The target, a thioredoxin-dependent peroxiredoxin from Saprospiraceae: MGTSELPEYQPKFLFKKGDLIPDFEFMIQDGSRHKLSDASEDWIVLFFYPKDNTPTCTKEACNLRDHFGELKKHSCVIYGVSPDDRKDHNKFMTKYSLPYDLIVDEDHKLATKFGVWGRKKFMGKVYDGMHRASFVMTKGLILHDIIYPVKSDIHNEQILASILK

The starting design, an 86-residue minibinder: QEEEEEEEVEEFIQLLEDFEDFVVENPEELGPAPPEAEKLLKFYEEFMEMPPEERKEFLKNNYKTFLKELKSFFKKLDEAEKKKKQ

The binder's first helix lay across the site, reaching from target T54 and T56, past R132, to the strands bearing F122 and Y127. Its second helix met target P55 and K59, and its third met target F122, M123 and K125. All structures and outcomes here were computed, not measured, and real binding may differ.

## Design 1: E25->D and E81->N

Binder E25 lay against target P50, Y127 and G129, paired with K120 and hydrogen-bonded to the M130 backbone. Binder E81 paired with target K125. Together, the swaps were predicted to disfavor binding, and both were dropped.

D25 kept the backbone bond and met target W117 but lost P50 and K120, probably for lack of reach. N81 also lost its salt bridge, so the cause was not isolated.

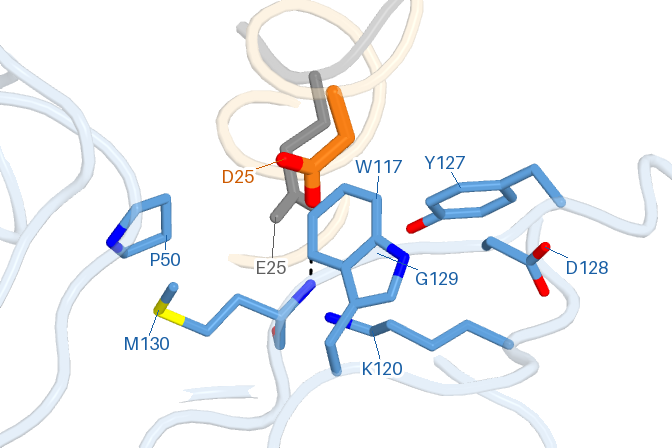
E25->D near target P50, K120, Y127 and M130, with the old side chain gray, the new one orange and target residues blue. In every panel, a dashed line is a polar contact in that particular model; the text follows the consensus of the predictions, so the two can differ.

## Design 2: F19->V and L77->D

Binder F19 rested on target F122, and binder L77 on target K125. Predicted binding moved downward, so the starting design stayed.

V19 still touched target F122. D77 formed a salt bridge with target K125, while binder E29 lost its own. Replacing a leucine with a charge may have cost more than the exchanged bridge returned.

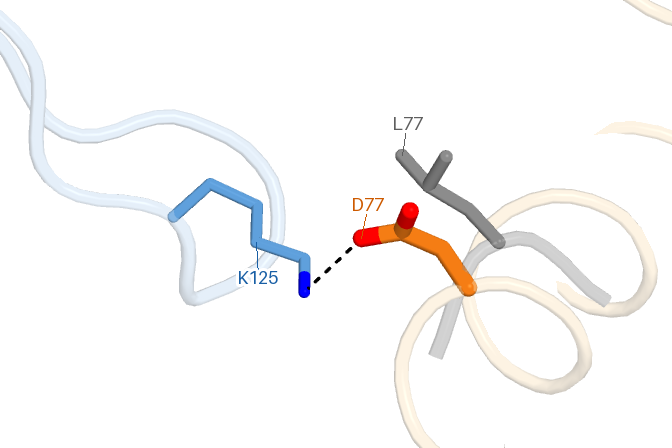
L77->D beside target K125.

## Design 3: D18->E and F74->E

Binder D18 hydrogen-bonded to target T3 and touched F122, while binder F74 covered target F122, M123 and K125. This variant was predicted to engage the target less strongly than the starting design.

E18 moved its hydrogen bond to target S4, and E74 retained only target M123. A carboxylate was probably a poor substitute for a ring on this largely nonpolar patch, although either swap could have contributed.

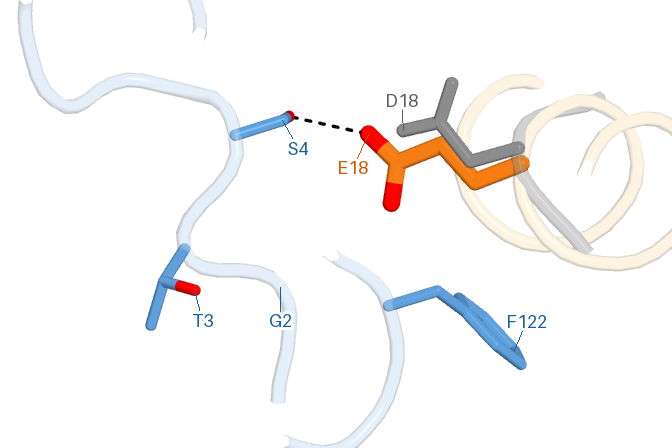
D18->E with target G2, T3, S4 and F122.

## Design 4: L15->V and E45->Q

Binder L15 touched target F122, and binder E45 touched target P55. With both swaps installed, the design was expected to be an equivalent binder, and it was not adopted.

V15 reached target M1 as well as F122, while Q45 only grazed target P55. A smaller aliphatic side chain apparently sufficed at position 15.

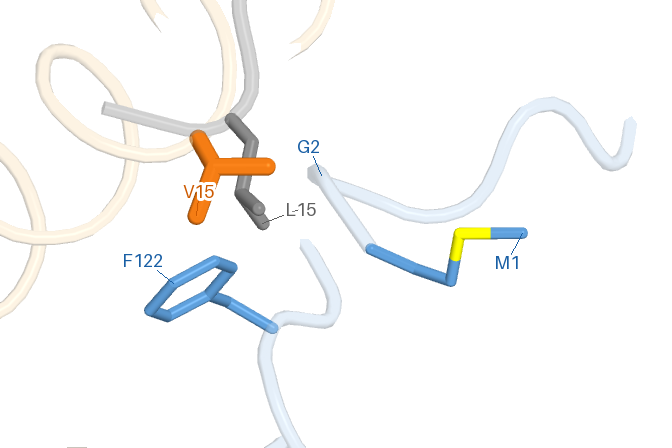
L15->V with target M1, G2 and F122.

## Design 5: E20->V and E45->L

Binder E20 hydrogen-bonded to target T54 and T56 and, like binder E45, touched target P55. Predicted affinity was maintained, and the starting design remained in place.

V20 lay against target P55 and T56 without the hydrogen bonds, and L45 made little contact. New interactions, binder E17 with target S152 and binder M48 with target D153, may have offset the losses.

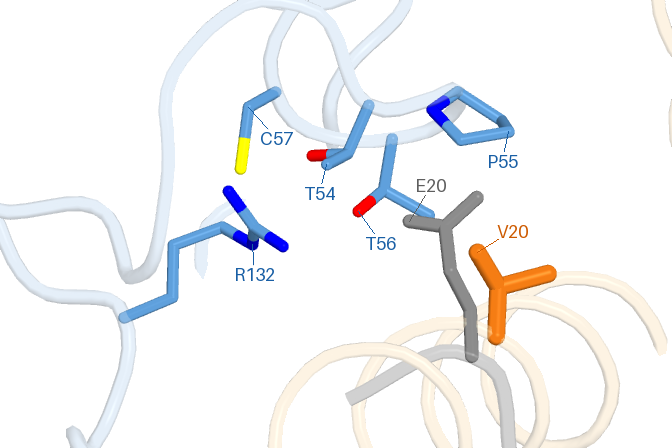
E20->V with target T54, P55, T56 and R132.

## Design 6: E17->Q and M48->L

Binder E17 sat against target T56, and binder M48 against target K59. In the model these swaps favored binding, and both were carried forward in the new best design so far.

Q17 added contact with target R132. L48 settled on target P55, with a backbone hydrogen bond to K59. Removing a charge from a very acidic helix may have helped, as may the fit of leucine, but their effects were not separated.

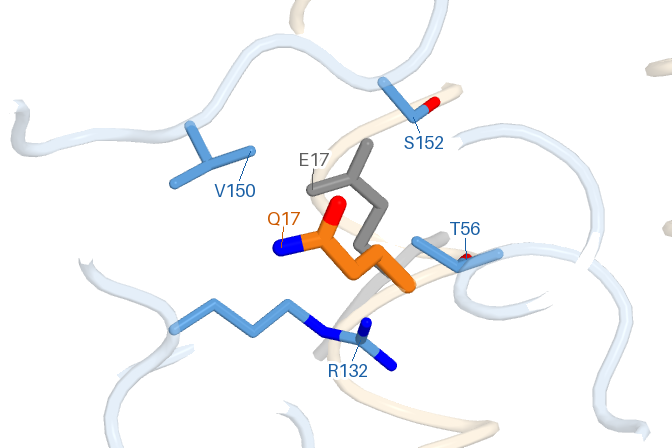
E17->Q with target T56, R132, V150 and S152.

## Design 7: L15->N and V24->I

In the best design so far, binder L15 touched target M1 and F122, and binder V24 touched target K51. Computed binding went down, and the swaps were discarded.

I24 added target P50 and T54, but N15 barely reached its neighbors, and binder F22 lost target F122. Poorer nonpolar cover of that ring plausibly outweighed the added packing.

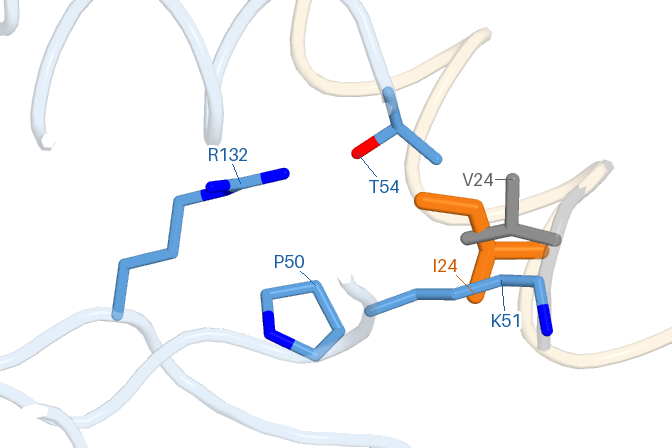
V24->I with target P50, K51, T54 and R132.

## Design 8: R55->K and E81->L

Binder R55 paired with target D153 but sat near the like charge of target K59. Binder E81 paired with target K125. The variant was predicted to engage the target about as strongly as the best design so far and was not kept.

Both salt bridges disappeared, but so did the repulsion, and binder E49 paired with target K59. These changes may have balanced out.

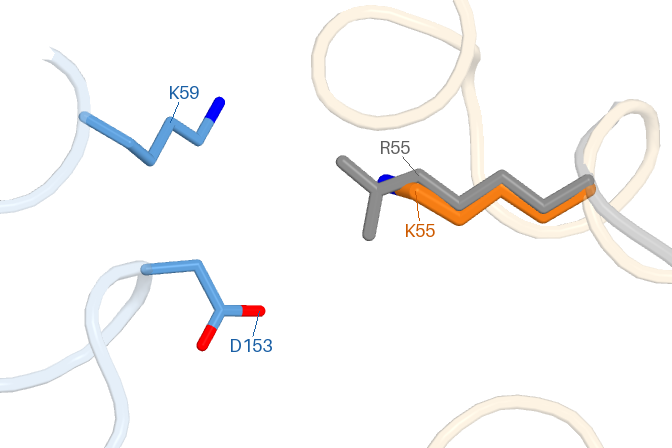
R55->K with target K59 and D153.

## Design 9: E45->A and K71->N

Binder E45 rested on target P55, while binder K71 only brushed target M123. The swaps gave a predicted equivalent binder, and neither was retained.

A45 and N71 made much the same contacts as their predecessors, suggesting that neither charge mattered much.

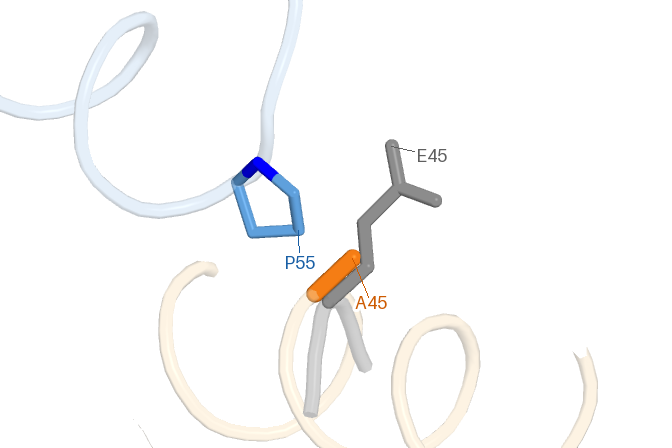
E45->A beside target P55.

## Design 10: L15->P and L41->F

Binder L15 contacted target M1 and F122, and binder L41 scarcely reached target P55. The variant's predicted affinity decreased, and it was set aside.

F41 now leaned on target P55, but P15 lost almost all contact. Proline lacks the backbone NH that a helix uses for hydrogen bonding, so it may also have distorted the first helix.

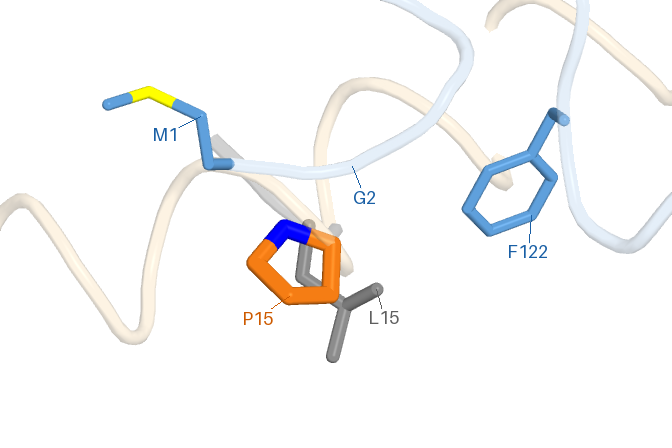
L15->P with target M1, G2 and F122.

## Design 11: E25->L and L41->Q

Binder E25 sat among target P50, Y127 and G129, bonding to K120 and the M130 backbone. Binder L41 grazed target P55. The swaps were predicted to disfavor binding strongly and were rejected.

L25 kept only target Y127 and G129, while Q41 remained peripheral. Leucine could supply neither the salt bridge nor the hydrogen bond, the likeliest source of the large loss.

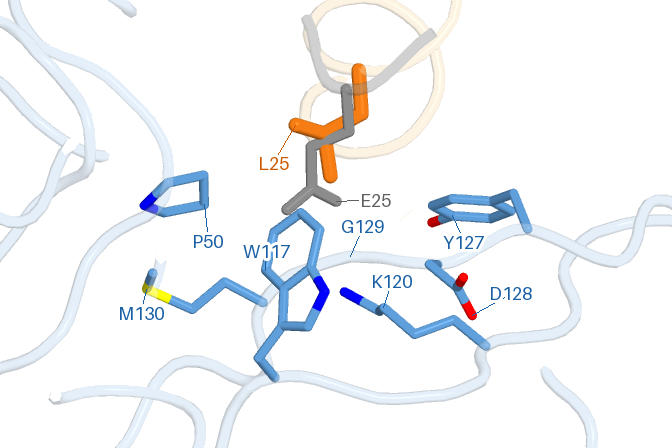
E25->L with target P50, K120, Y127, G129 and M130.

## Design 12: Q1->S and Y44->T

Binder Q1 had no lasting contact with the target. Binder Y44 lay against target P55 and T56, hydrogen-bonding to the latter. Predicted binding moved upward, and both swaps joined Q17 and L48 in the best design so far.

S1 stayed off the interface, and T44 touched only target P55. Binder V24 gained target T54, and binder L48 shifted its packing from target P55 to K59. A smaller residue at 44 may have let the helices settle, though the contacts did not clearly explain the gain.

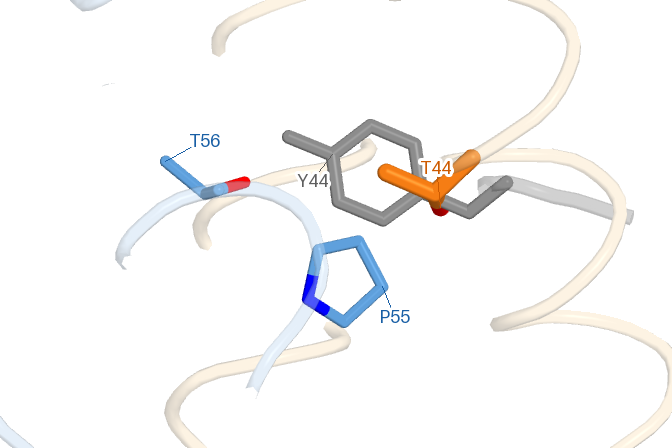
Y44->T with target P55 and T56.

## Design 13: F19->E and L48->M

Binder F19 touched target F122, and binder L48 met target T56 and K59. The variant was predicted to engage the target far less strongly than the best design so far and was dropped.

It could not be placed reliably on the target, so its contacts were unknown. Because methionine had occupied position 48 at the start, suspicion fell on E19, a charge in a position that had been nonpolar.

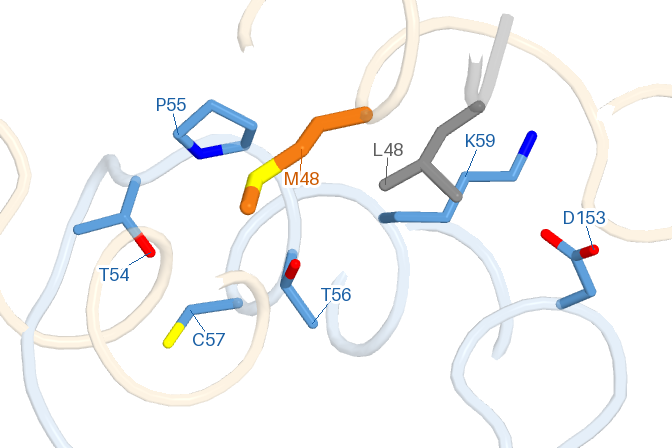
L48->M, laid onto the earlier design's pose, with target P55, T56, K59 and D153.

## Design 14: F22->Y and D78->N

Binder F22 nestled against target F122, K125 and Y127, and binder D78 paired with target K125. With these swaps the design was modelled as an equivalent binder, and it was not taken forward.

Y22 kept the same neighbors, and N78 replaced the salt bridge with a hydrogen bond. Both apparently preserved enough of the original chemistry.

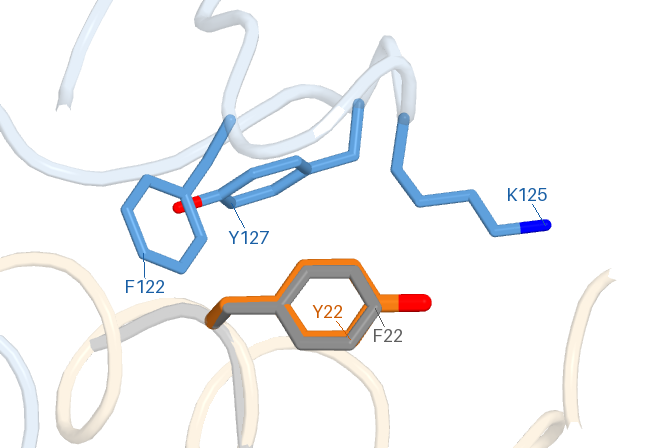
F22->Y with target F122, K125 and Y127.

## Design 15: K68->R and K75->R

Neither binder lysine made persistent contact with the target. Computed affinity was maintained, and the lysines stayed.

The arginines found no partners either, unsurprisingly for swaps that conserved charge outside the interface.

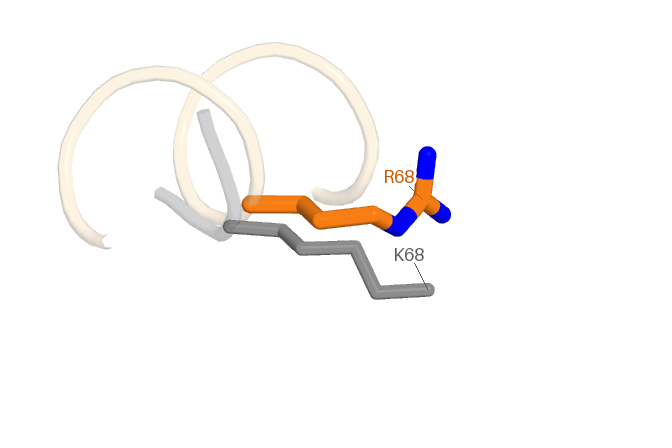
K68->R, with no target residue near enough to draw.

## Design 16: E45->A and F74->M

Binder E45 touched target P55, and binder F74 spanned target F122, M123 and K125. The swaps had a neutral predicted influence on binding and were left out.

A45 still met target P55. M74 held target F122 and M123, now joined by binder L70. Unlike the earlier glutamate, methionine seemed to preserve the nonpolar cover.

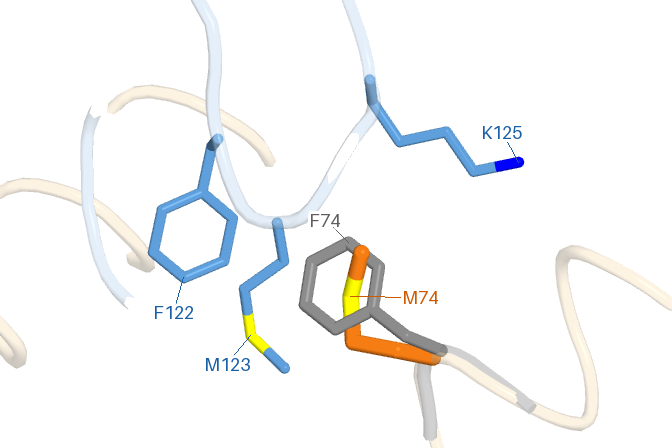
F74->M with target F122, M123 and K125.

## Design 17: F19->V and E81->K

Binder F19 lay on target F122, and binder E81 paired with target K125. Predicted binding moved in neither direction, so the best design so far was unchanged.

V19 kept its contact, while K81 put a like charge near target K125, suggesting that the bridge was dispensable. Tolerance of V19 here also pointed toward L77->D as the liability in design 2, although the backgrounds differed.

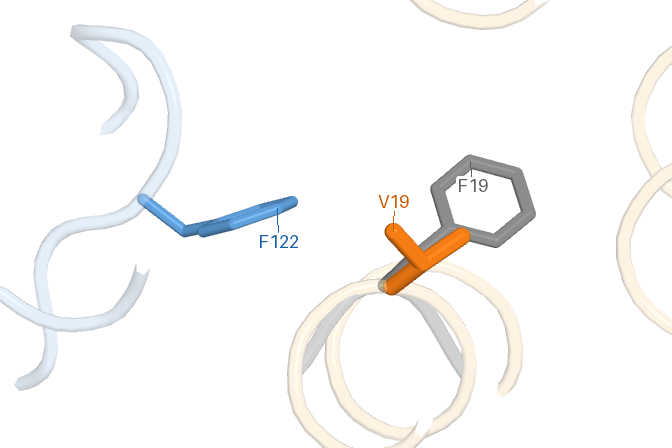
F19->V beside target F122.

## Design 18: L15->Y and Q17->Y

Binder L15 touched target M1 and F122, and binder Q17 touched target T56 and R132. The variant was predicted to engage the target less strongly than the best design so far and was discarded.

Both tyrosines kept those neighbors. Y15 added target G2, and Y17 hydrogen-bonded to target S152. These extra contacts did not explain the decline, though the bulky rings may have been costly to accommodate.

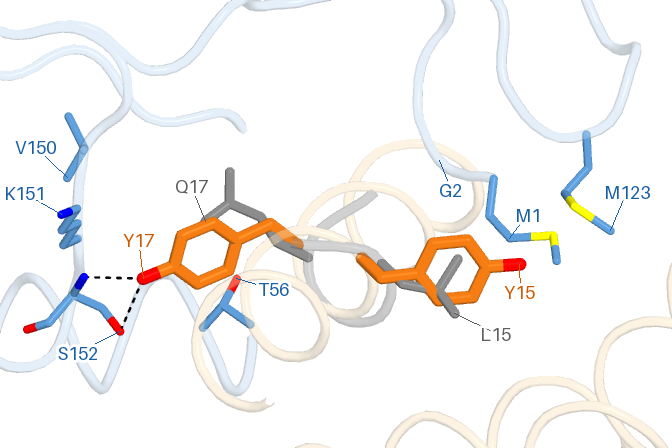
Q17->Y and L15->Y with target M1, G2, T56 and S152.

## The resulting design

The best design overall was design 12, which carried Q1->S, E17->Q, Y44->T and M48->L and was predicted to bind better than the start, with a confidently modelled interface.

Its sequence: SEEEEEEEVEEFIQLLQDFEDFVVENPEELGPAPPEAEKLLKFTEEFLEMPPEERKEFLKNNYKTFLKELKSFFKKLDEAEKKKKQ

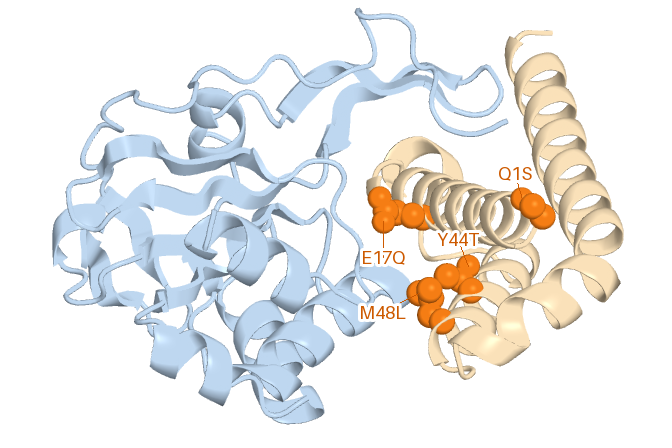
The whole final complex, with the target pale blue, the binder pale orange and side chains that differ from the start as orange spheres.

## What the predictions favored

The first helix carried most of the interface. The predictions favored glutamate at binder position 25, long enough to reach target K120 while bonding to the M130 backbone. Binder D18, E20 and D21 supplied further polar contacts, although valine was tolerated at 20 and position 21 was never varied.

Around target F122, the predictions favored largely nonpolar binder side chains: leucine or valine at 15, phenylalanine or valine at 19, an aromatic ring at 22, and phenylalanine or methionine at 74. Near target P55 and T56, they favored a neutral glutamine at 17, a small threonine at 44 and leucine at 48, each of which arrived in a paired swap. Binder positions 45, 55, 68, 71, 75, 78 and 81 tolerated substitution.

The swaps to avoid, also inferred from pairs, were those that shortened E25 or removed its charge, put an acid at 19, 74 or 77, or placed asparagine, proline or tyrosine at 15. Additional contacts alone did not ensure better predicted binding.